The target was ribosomal RNA small subunit methyltransferase D from Helicobacter.

Target sequence: MPTPLFKILGGSLKGLSLHLPPKTTTRPTKAIIKQSVFNVLGTSIQNSSFIEVFGGSASMGLEALSLGAHQALFFEKDPLVFKVLQQNIQLCQARLQSLRAQSYLGDAFQLLPTHLAHLELQGLLILYLDPPFKPNLYPLCWELLEKLDLTRALEHGVLIILEHQSSEHMGTNPPSFSIIKQRKFGKTSLSYYIFKGK

Starting nanobody, numbered sequentially along the chain, as is the target: EVQLVESGGGLVQAGGSLRLSCAASGFTFPPLLVTWYRQAPGKEREWVAAIDRQGETSYADSVKGRFTISRDNSKNTVYLQMNSLKPEDTAVYYCNVLRFDSGDPLARYWGQGTQVTVSS

The two are predicted to dock like this:
Amino acid sequence: MPTPLFKILGGSLKGLSLHLPPKTTTRPTKAIIKQSVFNVLGTSIQNSSFIEVFGGSASMGLEALSLGAHQALFFEKDPLVFKVLQQNIQLCQARLQSLRAQSYLGDAFQLLPTHLAHLELQGLLILYLDPPFKPNLYPLCWELLEKLDLTRALEHGVLIILEHQSSEHMGTNPPSFSIIKQRKFGKTSLSYYIFKGK
Amino acid sequence: EVQLVESGGGLVQAGGSLRLSCAASGFTFPPLLVTWYRQAPGKEREWVAAIDRQGETSYADSVKGRFTISRDNSKNTVYLQMNSLKPEDTAVYYCNVLRFDSGDPLARYWGQGTQVTVSS
């Protein structure tokens, strides 16, 4: 059965076709959203560490690597989705062997604090969050972000990008984070925060 | 063209005070975030203090209670008031600005730095 495809939009892997997980509906705005994120990041992506907290197909993190991020980490709880995620990483590595991508099967809320604490940082630290469609996950995302030891990354800068439904009430971000940009794409919005320390 | 000019550094005795200035031009003030960093010879650059567009501030533990970051939007200037200075505060101090323009990418800009020397 043919699997849906998407493409790397820019950088050293531009045009490479990757797989979407089963039951994933390709939305017309998803490519526009990805292009918007990396247009916002510009050259700040160079040498960054890109964490795709809810890994999915690895679309954002693999795009980041193609554009010059130093490394990307992916967390995915669903084993079937994780298999597709790993396949996509392998397809990218076949073209660019130096590609630094690490993937972890499991609950990001459990795994991310430990893996981030051990990550060697250089450049901007970027945390990209596109949680599954369940409105009650956004407060848990803020709890996770508050739990992370982001202070050691302040020397490089820490950017949080939250992809969310436009209609969803996100609540007040904690004082350690400052919203710096928000973009609306119909029913989907992107909110950008910087961690400024406690 | 974005320009950041730090000033106000100098030699001061331990326990003394200095006020650093970061004068900004070439973009719409205030920026999204202004951060002071410092770098002592042979050491990694260290984050010191930050102020966001809304005026909310944050500080490194090593400077809390002694340093105050502030902003004067009419002068396009951010300040770092440094009180109770210690020899460990000796460093070149840099300001850094985070901004967007409409349609432009996120960008960070650095000043040239101003030397602070604290003698015992």

Every structure and binding outcome here came from a prediction model and was not measured.

We began in the nanobody's CDR3 with F100Y, where the phenylalanine lay against the target's V40, I180 and K181. Predicted affinity was far lower than for the starting design, and the model could not place the variant reliably. Tyrosine adds only a hydroxyl, which may have been hard to accommodate on this largely hydrophobic patch.

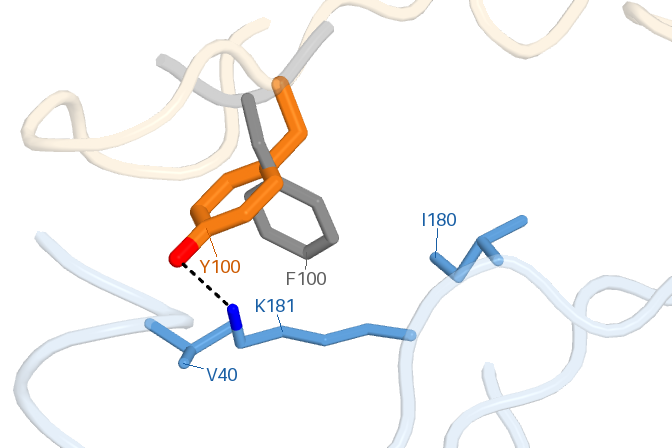
F100Y beside the target's V40, I180 and K181, with the old side chain in gray, the new one in orange and target residues in blue. In every panel, a dashed line is a polar contact in that particular model; the description keeps to bonds found in a majority of the models.

Next came S58T in CDR2. The serine hydrogen-bonded to the backbone of the target's K196 and rested on K196 and G197. This variant was expected to be a much stronger binder, and it became the working design. Threonine kept those contacts, and its extra methyl group may have steadied the fit. Elsewhere, the nanobody's L32, Y37 and W47 gained contacts with the target's I194, E155 and T151, respectively, although L106 lost its backbone hydrogen bond to the target's V40.

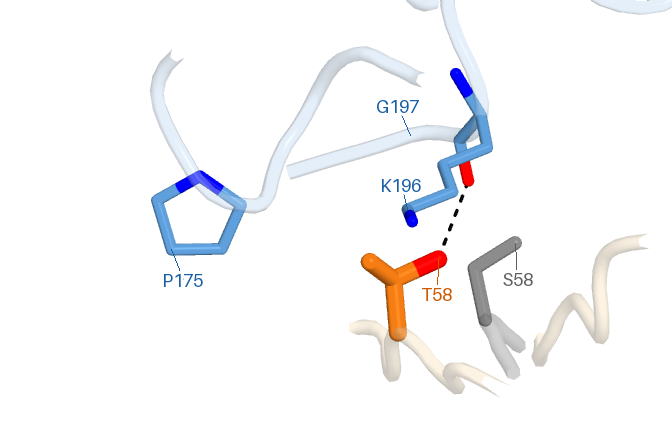
S58T with the target's P175, K196 and G197.

In CDR1, the swap L33M changed a leucine that sat on the target's I194 and K196. The calculation strongly disfavored it relative to the working design and gave no dependable complex. Methionine is also hydrophobic, so its longer, more flexible shape was the likelier problem.

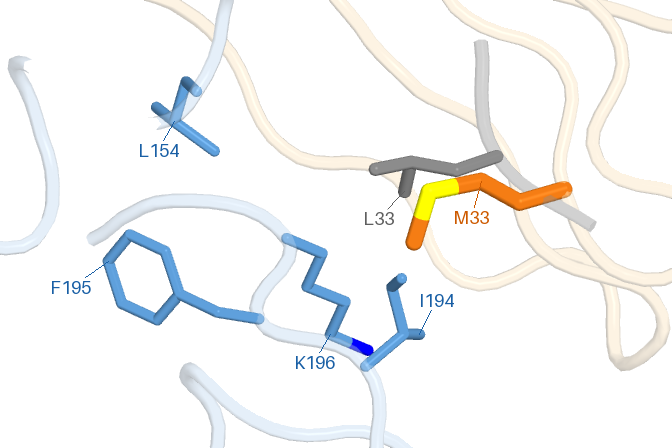
L33M near the target's L154, I194 and K196.

T58H replaced the threonine that lay along the target's K196 and G197 and bonded to the K196 backbone. Predicted binding was sharply reduced, and the nanobody's placement became uncertain. A histidine ring was probably too bulky for a spot so close to the target's main chain.

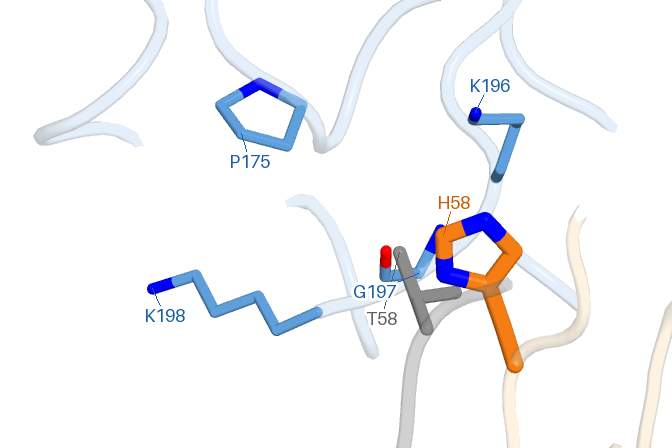
T58H with the target's K196, G197 and K198.

Also in CDR2 was D52L. The aspartate made a hydrogen bond to the target's S178 and a salt bridge with K196, against which it also rested. The variant was expected to be a far weaker binder, and no convincing arrangement emerged. Leucine is similar in size but can make neither polar interaction, which plausibly explained the loss.

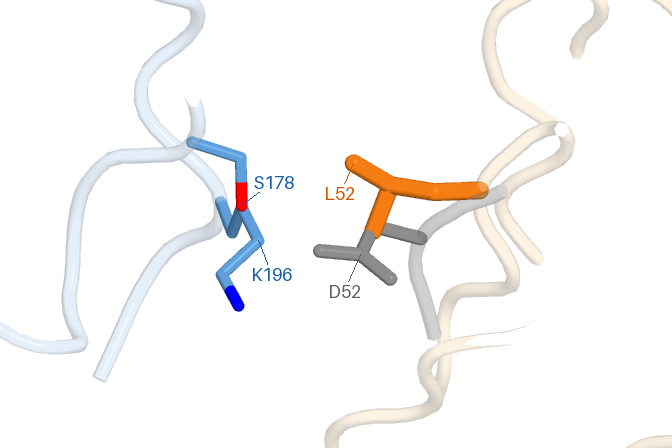
D52L facing the target's S178 and K196.

With L33Y, an aromatic ring took the place of the CDR1 leucine on the target's I194 and K196. Predicted affinity was much lower, with no trustworthy binding geometry. Taken with the methionine result, this suggested little room for a side chain reaching farther than leucine.

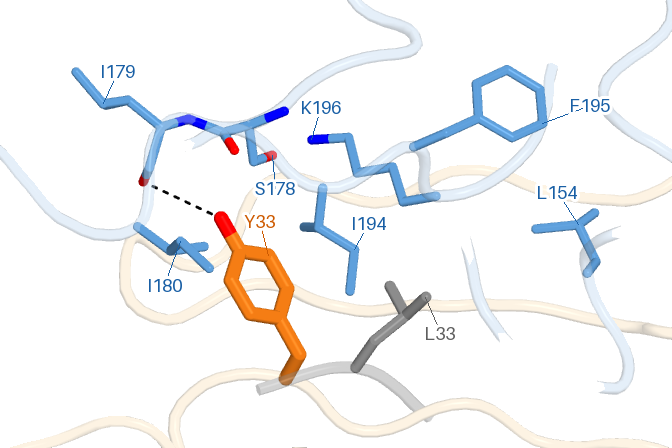
L33Y among the target's L154, I180, I194 and K196.

T58V exchanged the hydroxyl for a methyl group on the threonine that bonded to the target's K196 backbone. Predicted binding was essentially unchanged, so threonine stayed. Valine still lay on K196 and G197, but without the hydrogen bond. The nanobody's W47 now bonded to that backbone, and its R45 formed a salt bridge with the target's E155, while some other contacts lapsed. A small, branched shape seemed to matter more at position 58 than the hydroxyl did.

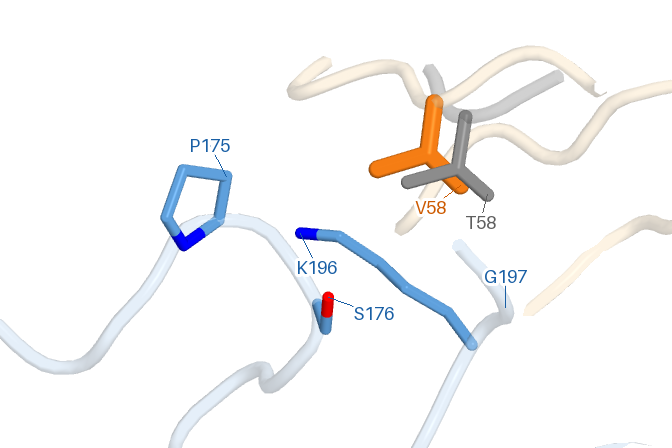
T58V with the target's P175, S176, K196 and G197.

Next door, Y59T altered a CDR2 tyrosine that only grazed the target's K198. The calculation showed no real preference, and the swap was not kept. Threonine made no consistent contact with the target, suggesting that this position contributed little to the interface.

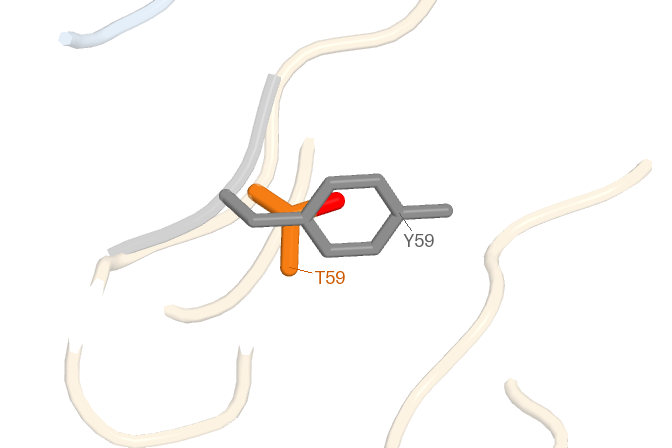
Y59T, with no target residue near enough to be drawn.

One variant combined T35D in CDR1, D52M in CDR2 and F100V in CDR3. T35 had brushed the target's L154, D52 had engaged S178 and K196, and F100 had covered V40, I180 and K181. Predicted affinity was far lower than for the working design, and the complex was poorly defined. Removing the salt bridge, shrinking the aromatic side chain and placing a charge near a leucine could each have hurt, but their effects could not be separated.

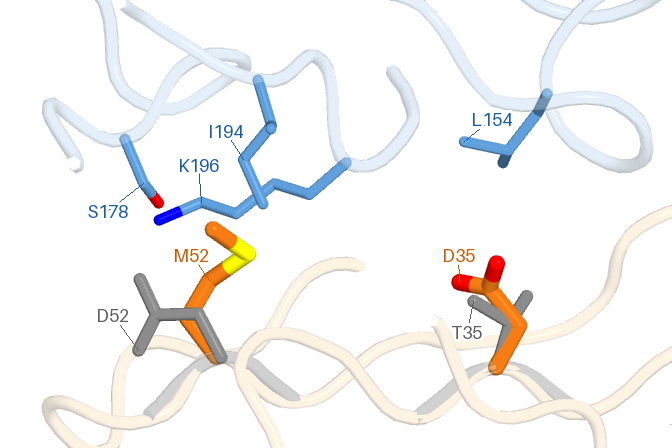
D52M and T35D, overlaid on the earlier design's pose, near the target's L154, S178, I194 and K196.

Another brought together A50Q and T58H in CDR2 with L106Y in CDR3. A50 and T58 both touched the target's K196, while L106 rested on L124 and bonded through its backbone to the target's S44. The combination was heavily disfavored by the calculation, which found no reliable way to dock it. T58H had done as much alone, so we learned little about the other two swaps.

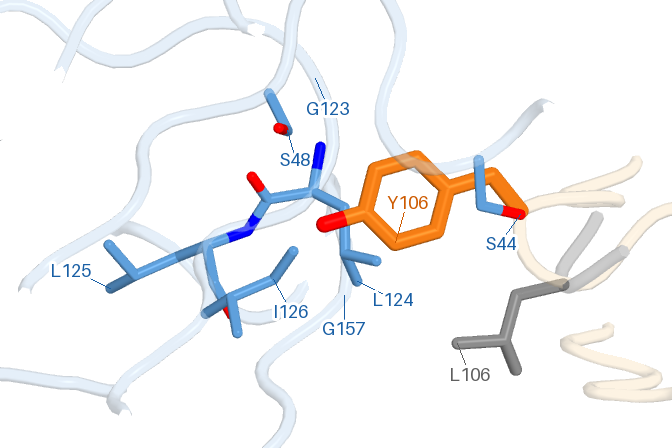
L106Y, superimposed on the earlier design's pose, near the target's S44, L124 and G157.

We then came to L33I, A50I and P105L. L33 lay on the target's I194 and K196, A50 on K196, and the CDR3 proline lightly touched L41, T43 and S44. Predicted binding was greatly reduced, leaving no credible complex to inspect. Two isoleucines may have crowded the area around the target's K196, though none of these swaps was tested alone.

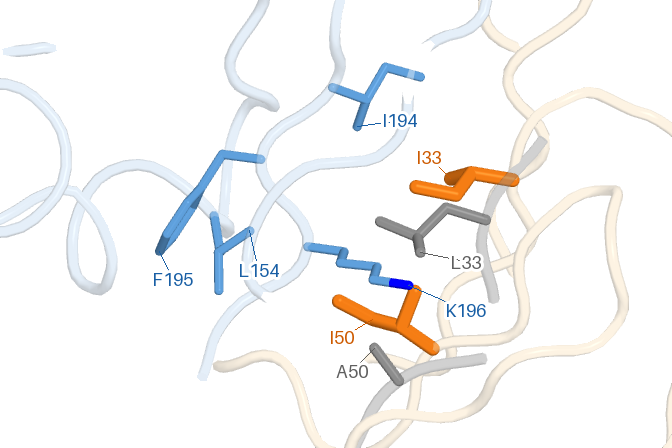
L33I and A50I with the target's L154, I194 and K196.

L32E put a charge in CDR1, where leucine had contacted the target's I180 and I194. Predicted affinity stayed about level, and leucine was retained. Glutamate still reached I180 but no longer I194. Meanwhile, the nanobody's D104 gained salt bridges with the target's K181 and R183, perhaps offsetting the packing lost here and elsewhere.

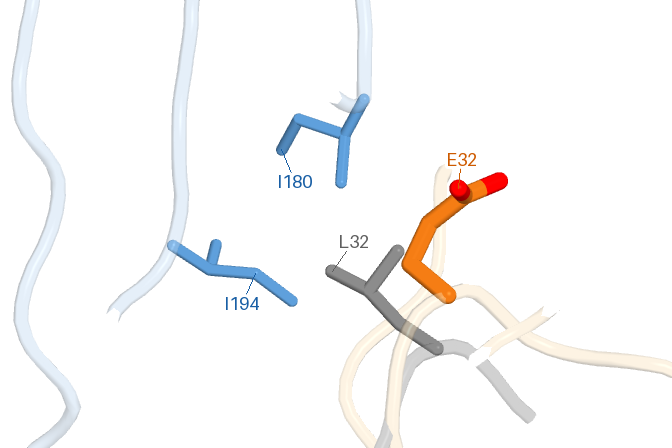
L32E beside the target's I180 and I194.

The following variant carried D52L, F100W and R108I. D52 had paired with the target's S178 and K196, and F100 had sat on V40, I180 and K181. R108, in CDR3, had lain along E155 and H156 and bonded to the E155 backbone. This was expected to be a much weaker binder. The nanobody shifted, with tryptophan settling on the target's V40, L41, L159 and I180, while the new leucine and isoleucine made only glancing contact. The lost polar interactions were a likely cause, since D52L had been strongly disfavored alone, and tryptophan's own effect remained unknown.

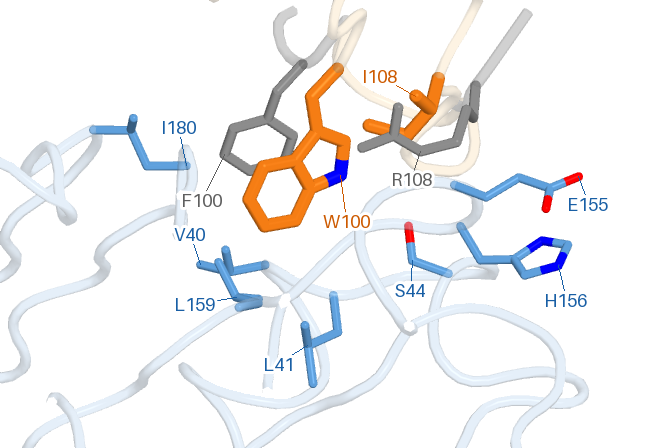
F100W and R108I with the target's V40, L41, E155, H156, L159 and I180.

L33D, T58D and P105W also arrived together. The leucine had touched the target's I194 and K196, the threonine K196 and G197, and the proline, only faintly, L41, T43 and S44. Predicted affinity was far lower, and the model settled on no clear binding mode. A carboxylate against the hydrophobic I194 was one plausible cause, but no single swap could be blamed.

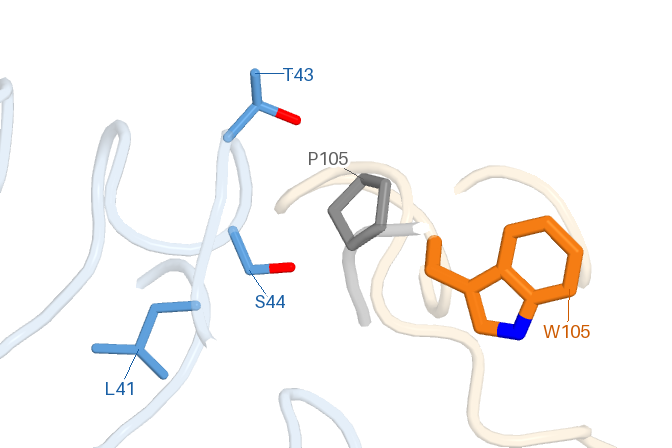
P105W, laid onto the earlier design's pose, near the target's L41, T43 and S44.

P105R changed only that proline, with its slight hold on the target's L41, T43 and S44. Predicted binding was greatly improved, and this became the working design. Arginine lay against the target's G42, while contacts elsewhere were reshuffled, including an approach of the nanobody's E44 to the like-charged target E155. Removing proline may have let CDR3 settle differently, but the contacts did not explain so large a gain.

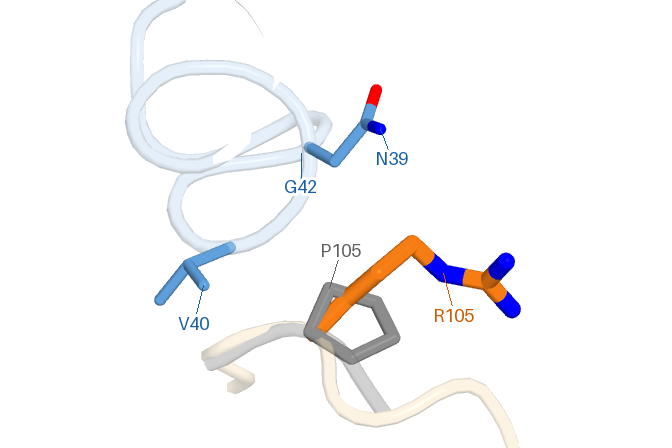
P105R, with the old binder laid onto the new pose, near the target's N39, V40 and G42.

Farther along CDR3 was R108Q. The arginine now rested on the target's H156 and hydrogen-bonded to its backbone. Against the updated working design, predicted binding was about unchanged, so arginine remained. Glutamine kept the hydrogen bond without the packing, suggesting that a positive charge was dispensable here.

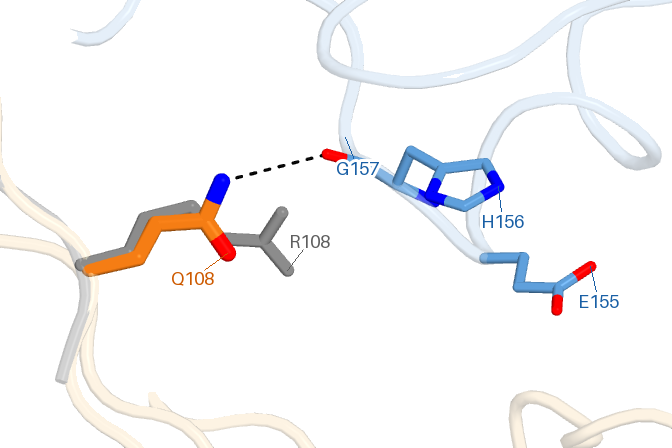
R108Q with the target's E155, H156 and G157.

Then came L33V in CDR1 with L98F and D104E in CDR3. Both leucines touched the target's I194, and the aspartate formed a salt bridge with K181. The calculation favored this variant, and all three swaps entered the working design. Valine stayed on I194, phenylalanine spanned the target's I194, L124 and G157, and glutamate preserved the salt bridge. The nanobody's R53 also gained a hydrogen bond to the target's I180 backbone, and its E44 no longer sat close to E155. A smaller residue at 33 may have complemented a larger one at 98, though the credit belonged to the set.

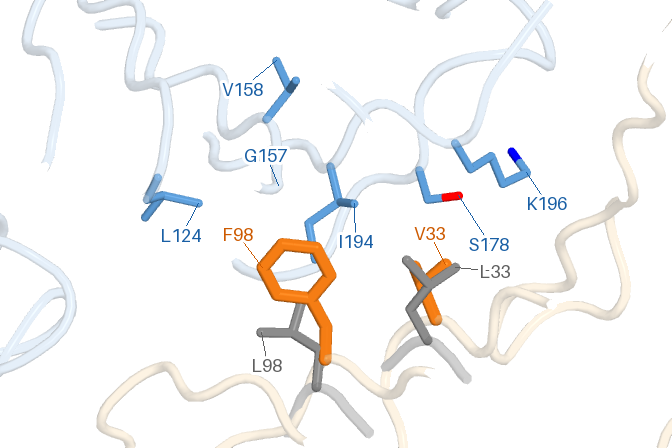
L98F and L33V with the target's L124, G157, I194 and K196.

R105Y replaced the CDR3 arginine lying on the target's G42. Predicted affinity was lower, and the swap was dropped. Tyrosine contacted the target's N39 instead. A rigid ring may have followed this surface less well than a flexible, charged side chain.

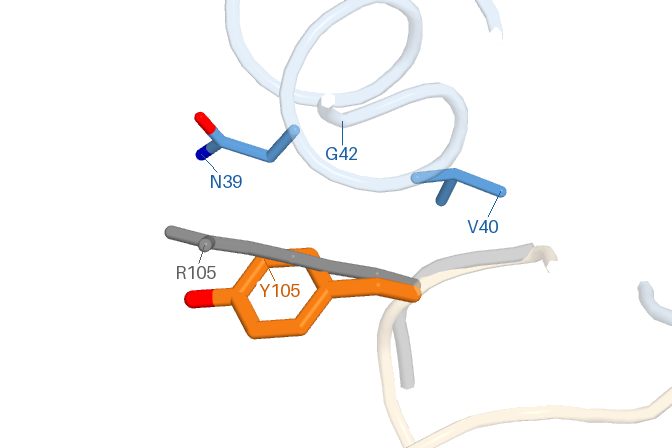
R105Y near the target's N39, V40 and G42.

The best design overall therefore carried L33V, S58T, L98F, D104E and P105R. It was expected to be a far stronger binder than the starting nanobody, and its interface was modelled with confidence.

Final sequence: EVQLVESGGGLVQAGGSLRLSCAASGFTFPPLVVTWYRQAPGKEREWVAAIDRQGETTYADSVKGRFTISRDNSKNTVYLQMNSLKPEDTAVYYCNVFRFDSGERLARYWGQGTQVTVSS

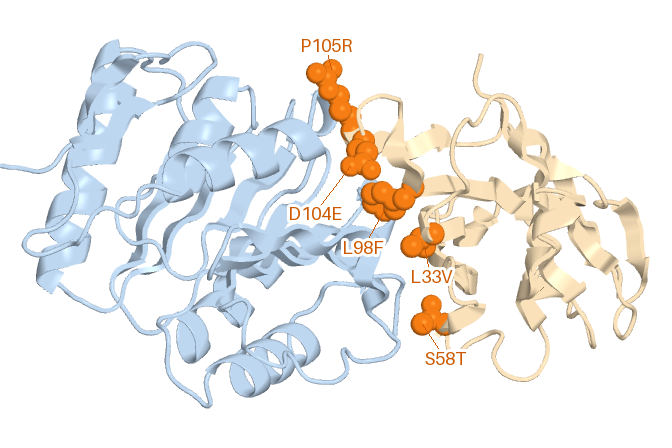
The whole final complex, with the target in pale blue, the nanobody in pale orange and side chains that differ from the start as orange spheres.

So what did this target want from a binder? Around its K196, the predictions favored aspartate at nanobody position 52, pairing with the lysine and S178, and a small, branched threonine or valine at 58. On the target's I194 they favored a compact hydrophobic residue at 33, with valine accompanied by phenylalanine at 98 in the best design. Phenylalanine at 100 covered the target's I180 and K181, an acidic residue at 104 paired with K181, and arginine at 105 beside G42 was preferred to proline or tyrosine.

The nanobody's framework residues Y37, R45 and W47 also carried the modelled interface around the target's L154, E155 and K196, though they were never varied. Positions 32, 59 and 108 each tolerated a substitution. The predictions argued against longer or bulkier side chains at 33, histidine at 58, tyrosine at 100, and trading the charge at 52 for a hydrophobic group.